The target is a hemagglutinin repeat-containing protein from Photorhabdus sp. CRI-LC, or possibly one domain of it.

Target sequence: MFDKSNTITLNAGHEIDVSQIKLAAQKNLTLIAGKGITARQTRLKGENIELLAREGDIRLPMGVEDSSHISASNNVQMFASNKLDLQGVLFDKANNITLNAGHEINADRVK

The site is formed mostly by strands, with a few loop residues, and it mixes polar and hydrophobic side chains. The binder is a nanobody (VHH), whose binding loops are called CDR1, CDR2 and CDR3.

Starting nanobody: QVQLQESGGGLVQAGGSLRLSCAAAGRTDSIYFIGWFRQAPGKEREFVGTMSRLTGATYYADSVKGRFIISRDNAKNTVYLQMNSLKPEDTAVYYCAANTGPGFSDKSYNYWGQGTQVTVSS

The two are predicted to dock like this:
Amino acid sequence: MFDKSNTITLNAGHEIDVSQIKLAAQKNLTLIAGKGITARQTRLKGENIELLAREGDIRLPMGVEDSSHISASNNVQMFASNKLDLQGVLFDKANNITLNAGHEINADRVK
Amino acid sequence: QVQLQESGGGLVQAGGSLRLSCAAAGRTDSIYFIGWFRQAPGKEREFVGTMSRLTGATYYADSVKGRFIISRDNAKNTVYLQMNSLKPEDTAVYYCAANTGPGFSDKSYNYWGQGTQVTVSS
């Protein structure tokens, strides 16, 4: 938990696979994976929130009773080389949300 | 609509350092990432590293991780590639490129500089 840091960066050579965690930065929150990112029922907070998957997908699956929440005071960017798959994701207060995928964006029950 | 100009290439001995510059002009507000690529003779062009315009976060290919550092000067719209502990296999033409989307693959880099030669002698 790094909720008092100015910037939080998670950078994995292969996969980022997280579940039911909270990450809160005062400024930038960035998740970078060489392959894919899966974040289940995860709460992300920051000024700018950025998810980058270089050779794979970004997946925010919906759980049985809860989903992922993304609270950015400025911008959200999600860039994947292949697919973005967002299920039941809640975006709160972002000025701009940029979703960019090389092949497919699937957004179901996104609010 | 985006113009990119590399500079700083040259000849350097193994173990040495060199800094490349990439000056961006034109509609730079459309750029999501400035990346560095390289192409050695007889090989395919390969990804070296990239920097997010939004956050400044960097990502590097495994072959250069820990040796190369991308930085920027926003006042000059310039991105730098600091290359340390250079090896003969780093010899290549180095290109900067701008990702204006869609996607986050090598094909998402739509604007390219002319390239600058880096030669690392043994």

Residues are numbered sequentially along each chain, without an antibody numbering scheme. Every structure and binding effect described here is computed, not measured. Each trial mutates the best design so far, called the parent, and is compared with it.

## Trial 1: T55H/T58W/G103P

Binder T55, T58 and G103 make backbone hydrogen bonds to target N28, N11 and N100, respectively, and T55 also bonds to target E50. What does T55H/T58W/G103P do?

Prediction: Computed binding goes down sharply, and the model cannot place the nanobody reliably. Bulkier side chains or proline's constrained backbone may disrupt these bonds, but the effects cannot be separated.

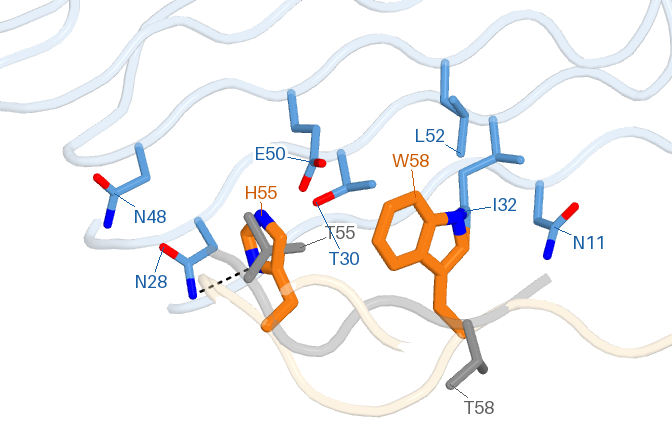
T55H and T58W near target N11, N28 and E50, with old side chains gray, new ones orange and target residues blue. Here and below, any dashes link polar atoms that lie close in one sampled model; only those that persist from model to model count as bonds in the text.

## Trial 2: Y32I

In CDR1, binder Y32 rests against target F79 and T98. How does Y32I, which trades the ring for a branched hydrocarbon, fare?

Prediction: The variant is far less likely to bind, by the model, and its position on the target is uncertain. A flat aromatic ring probably meets target F79 in a way isoleucine cannot.

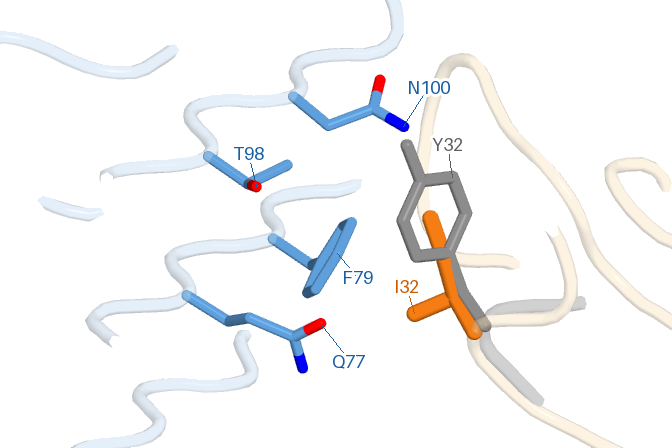
Y32I beside target Q77, F79 and T98.

## Trial 3: Y32F/I34V/Y59W

Binder Y32 touches target F79 and T98, binder I34 has no steady target contact, and Y59 in CDR2 lies against target I32, G34 and R54. What follows from Y32F/I34V/Y59W?

Prediction: The combination is expected to enhance affinity and becomes the parent. F32 keeps the old contacts and adds target Q77, while W59 meets target L52 and R54. Binder F104 gains target S81, and both it and binder F47 lose R54. The broader tryptophan ring may suit the leucine and arginine side chains, though no mutation can be credited alone.

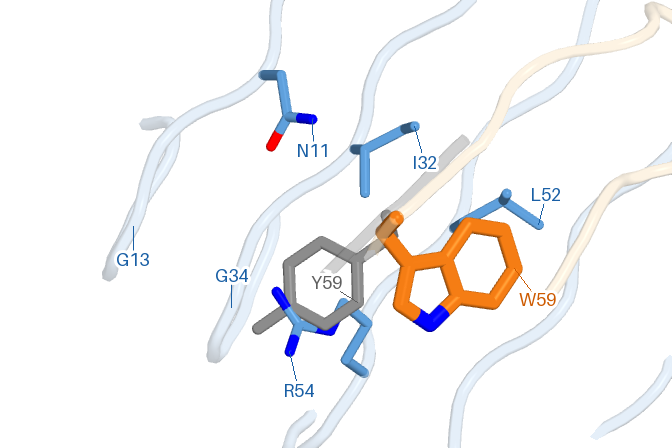
Y59W among target I32, G34, L52 and R54.

## Trial 4: A57F

The small binder residue A57, in CDR2, touches target T30. What happens when A57F puts a ring there?

Prediction: Computed binding goes down, so alanine stays. F57 reaches target T9, T30 and I32, but contacts shift elsewhere, with binder F32 losing target Q77 and binder F104 exchanging target S81 for R54. The ring may be large enough to nudge the interface out of its preferred fit.

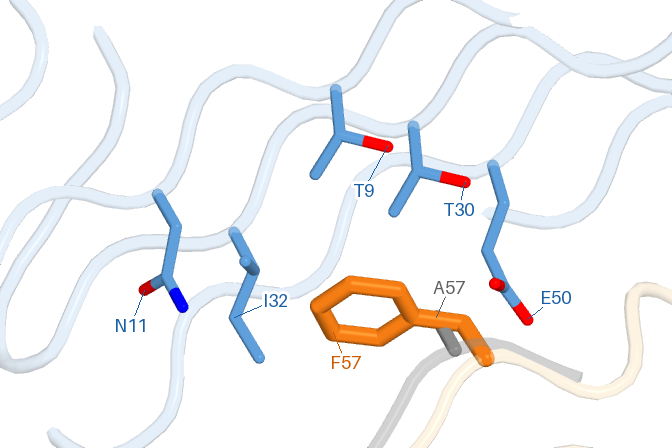
A57F near target T9, T30 and I32.

## Trial 5: T55H/G103N/F104W

Binder T55 hydrogen-bonds to target N28 and E50. In CDR3, G103 bonds to target N100, and F104 nestles among target L52, A53, F79, A80 and S81. How does the interface respond to T55H/G103N/F104W?

Prediction: The set is predicted to be severely damaging and is dropped. No dependable complex emerges. Each new residue is larger than the old, so crowding is plausible, but its source is unresolved.

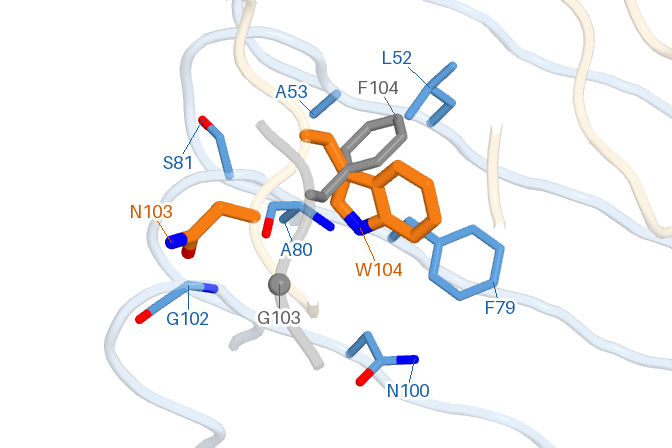
F104W and G103N with target L52, F79, S81 and N100.

## Trial 6: L54I

Binder L54, in CDR2, lies across the polar target residues N48, N75 and Q77. L54I keeps the size and moves the branch point, so what is its effect?

Prediction: It is expected to reduce affinity, and leucine is retained. I54 touches the same residues, yet binder F32 loses target Q77 and binder F104 loses target S81. Branching nearer the backbone may alter how the nanobody sits, although the local contacts do not explain the result.

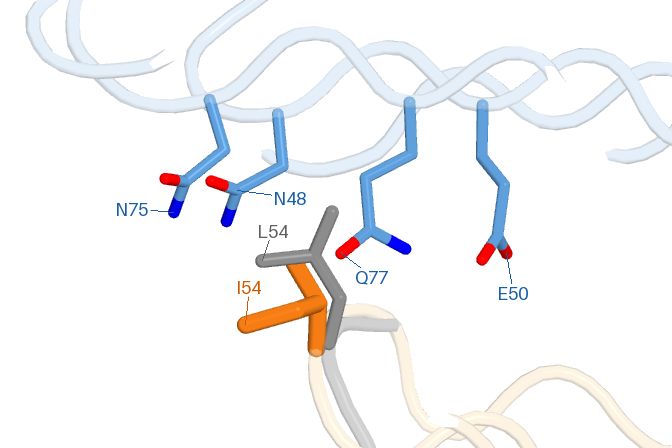
L54I against target N48, N75 and Q77.

## Trial 7: S52Y/G101Y/F104V

Binder S52 hydrogen-bonds to target E50, binder G101 grazes target N100, and binder F104 covers the patch around target L52 and F79. What comes of S52Y/G101Y/F104V?

Prediction: By the model, this variant is much less likely to bind, and it has no trustworthy placement. The tyrosines may crowd their surroundings, or valine may leave the patch underfilled. The parent is unchanged.

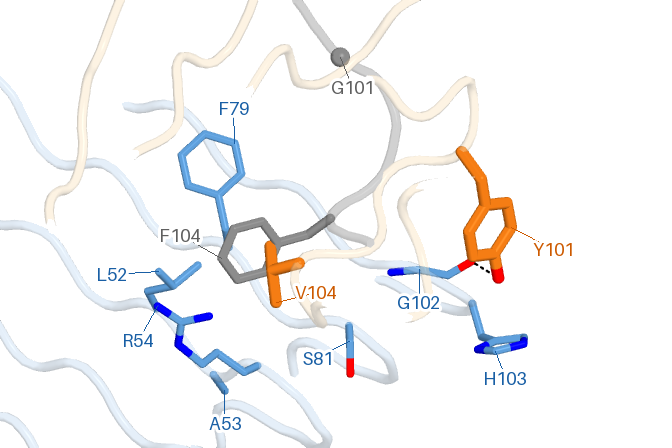
F104V and G101Y near target L52, F79, G102 and H103.

## Trial 8: A57T

Binder A57 still offers a methyl group to target T30. What does A57T do by adding a branch and a hydroxyl?

Prediction: Computed binding goes up, and the mutation is carried forward. T57 touches target T30 and I32 and hydrogen-bonds to target T30 and E50. Binder W59 gains target I32, while binder F32 loses target Q77. A compact, branched side chain probably fills this space well. Whether the hydrogen bonds matter cannot be told from this trial.

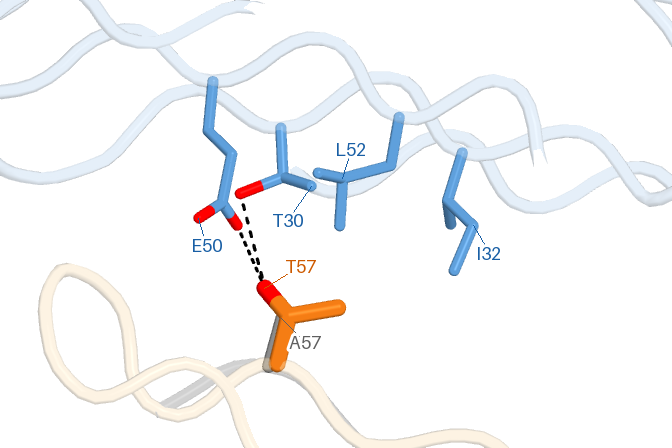
A57T beside target T30, I32 and E50.

## Trial 9: W59S

Binder W59 spans target I32, L52 and R54. How does the design fare with the small, polar side chain of W59S?

Prediction: The mutation is expected to reduce affinity greatly and is discarded. S59 only brushes target I32 and R54. Binder T57 also loses its bond to target E50, and binder F104 loses target S81. Serine probably leaves exposed a surface that a large ring can cover.

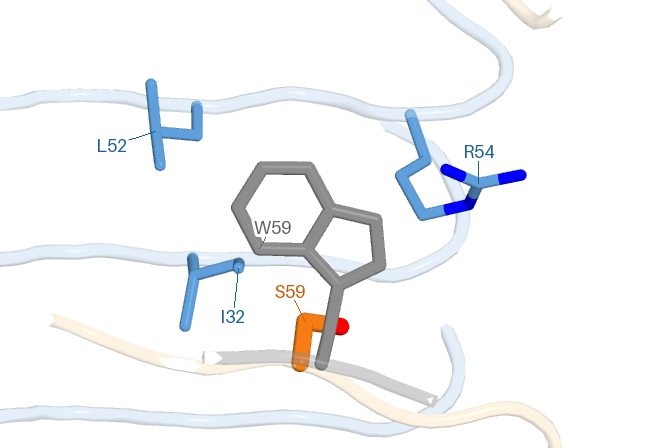
W59S with target I32, L52 and R54.

## Trial 10: T57V

Binder T57 contacts target T30 and I32 and hydrogen-bonds to target T30 and E50. What happens when T57V keeps the shape but swaps the hydroxyl for a methyl?

Prediction: The swap is predicted to be tolerated, with about the same computed binding, and the parent keeps threonine. V57 touches target T30 without the hydrogen bonds, and binder F32 regains target Q77. This suggests that size and shape matter more here than the hydroxyl.

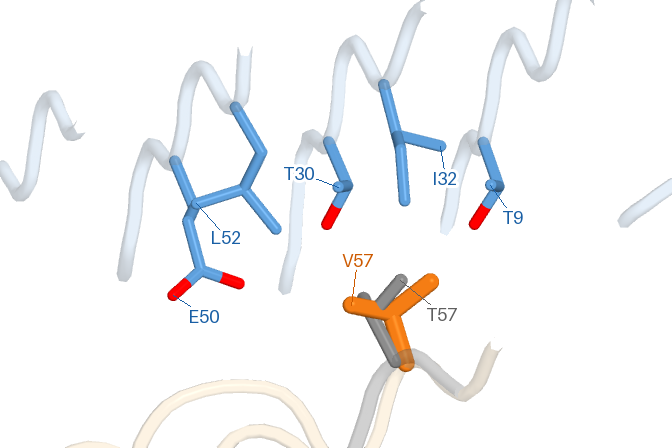
T57V near target T30, I32 and E50.

## Trial 11: F33M

In CDR1, binder F33 sits against the hydrophobic target residues L52 and F79. What is the effect of F33M, which brings a flexible hydrophobic chain?

Prediction: Computed binding goes down steeply, so F33 stays. The model finds no reliable arrangement from which to read new contacts. The patch may need the flat, rigid shape of a ring as well as its hydrophobicity.

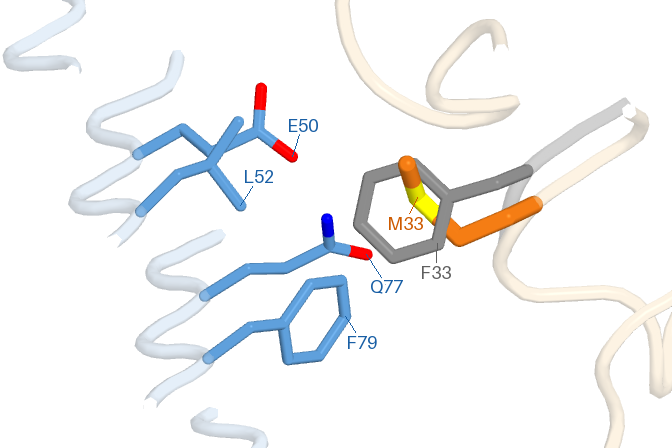
F33M beside target L52 and F79.

## Trial 12: F32L

Binder F32 leans on target F79 and T98. How does F32L compare?

Prediction: Leucine is predicted to be highly damaging and is not adopted. L32 keeps target F79 but loses T98. The bond from binder T57 to target E50 also disappears, as does the contact between binder F104 and target S81. Together with Y32I, this points to a need for an aromatic ring's reach and flat face.

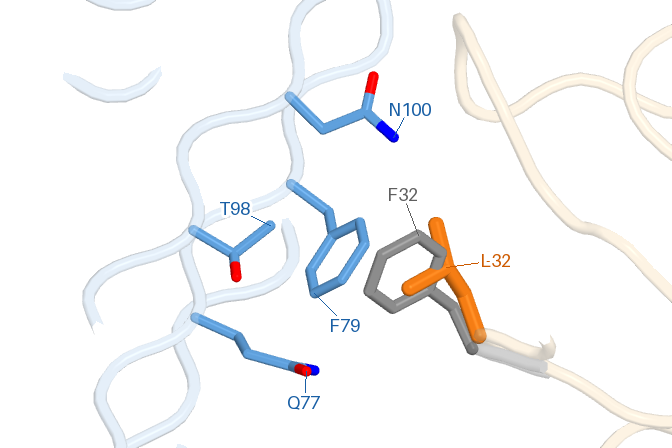
F32L next to target F79 and T98.

## Trial 13: G103D

Binder G103 has no side chain and makes a backbone hydrogen bond to target N100. What happens when G103D adds a carboxylate?

Prediction: The model makes this variant far less likely to bind, and glycine remains. D103 loses the bond and makes only glancing contact with target F79 and G102, while binder T57 loses its bond to target E50. Glycine probably permits a close approach or backbone shape that other residues hinder.

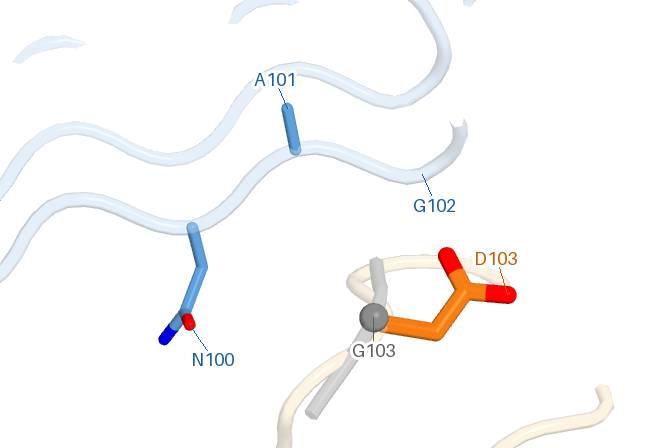
G103D near target N100, A101 and G102.

## Trial 14: F33N/G101P/F104Y

Binder F33 and F104 both contact target L52 and F79, while binder G101 skims target N100. What does F33N/G101P/F104Y bring?

Prediction: A large reduction in affinity is expected, and the parent stands. The complex is too uncertain to interpret. Added polarity on a hydrophobic patch could be responsible, as could a proline reshaping CDR3.

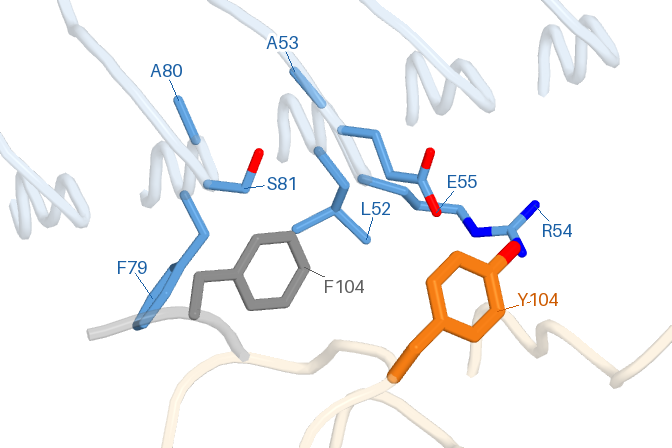
F104Y, overlaid on the parent's pose, among target L52, R54, F79 and S81.

## Trial 15: N99L

Binder N99, in CDR3, makes no consistent contact with the target. What results when N99L replaces its amide with a hydrocarbon of similar size?

Prediction: The mutation is predicted to be advantageous, and this variant becomes the parent. L99 makes only faint contact with target F79, so the contacts explain little. Leucine may support the loop or make the surroundings of F79 more hydrophobic.

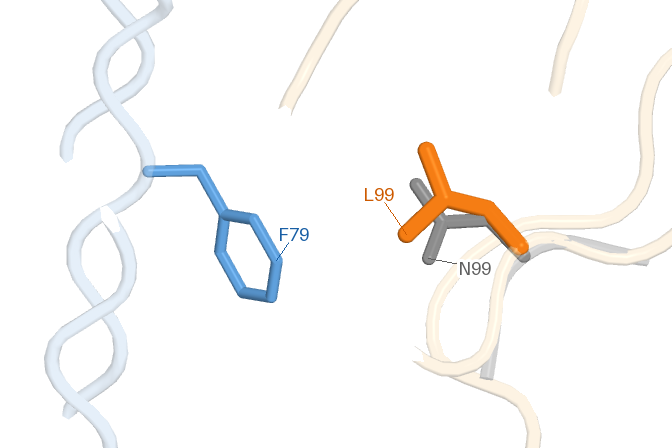
N99L near target F79.

## Trial 16: F33Y

Binder F33 presses against target L52 and F79, with target E50 and Q77 nearby. What does the added hydroxyl of F33Y do?

Prediction: Computed binding goes down, and phenylalanine is kept. Y33 retains the old contacts and hydrogen-bonds to target E50 and Q77, and binder L99 settles against target F79. However, binder T57 loses its bond to E50, and binder F104 loses target A53 and F79. The new bonds may not repay the cost of burying a hydroxyl and disturbing its neighbours.

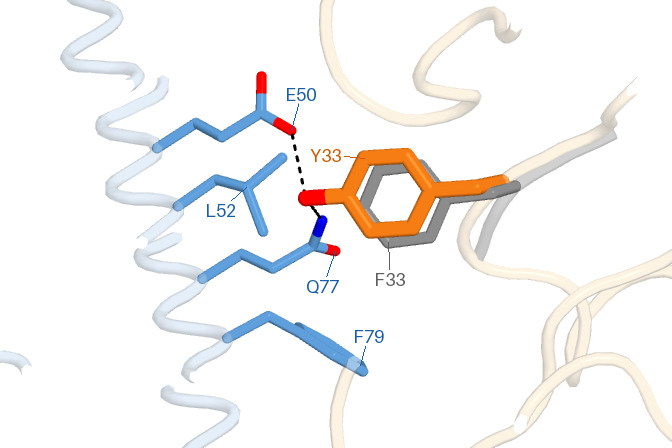
F33Y among target E50, L52, Q77 and F79.

## The resulting design

The best design comes from trial 15 and carries Y32F/I34V/A57T/Y59W/N99L. By the model, it is far more likely to bind than the starting nanobody, and its interface is predicted with confidence.

Final sequence: QVQLQESGGGLVQAGGSLRLSCAAAGRTDSIFFVGWFRQAPGKEREFVGTMSRLTGTTWYADSVKGRFIISRDNAKNTVYLQMNSLKPEDTAVYYCAALTGPGFSDKSYNYWGQGTQVTVSS

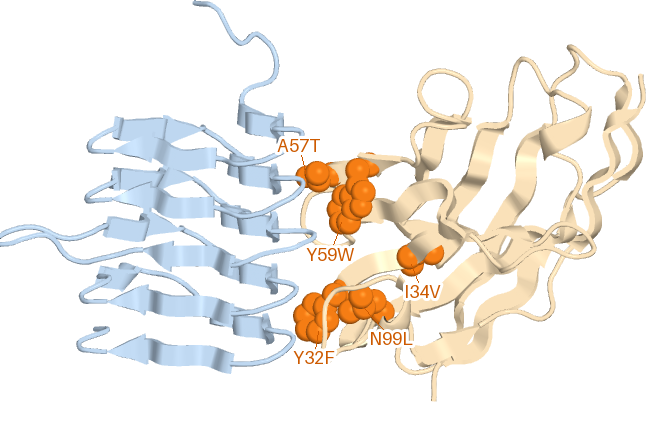
The whole final complex, with the target pale blue, the binder pale orange and side chains that differ from the start as orange spheres.

## What this target wants

The predictions favor aromatic rings around target L52 and F79: phenylalanine at binder positions 32, 33 and 104, and tryptophan at 59, which also reaches target I32 and R54. Single mutations support the rings at 32, 33 and 59. The case for F104 rests on its contacts and on combined mutations.

In CDR2, they favor leucine at 54 and a small branched residue, threonine or valine, at 57. Binder S52 and T55 supply hydrogen bonds to target E50, though neither is tested alone. In CDR3, they favor leucine at 99 and glycine at 103, whose backbone bonds to target N100.

The changes to avoid in the binder, by these predictions, are removing the rings at 32, 33 or 59, placing a bulky ring at 57, moving the branch at 54, and adding a hydroxyl at 33 or an aspartate at 103. Extra contacts or hydrogen bonds at one position do not ensure better computed binding, so judge each mutation by what happens across the whole interface.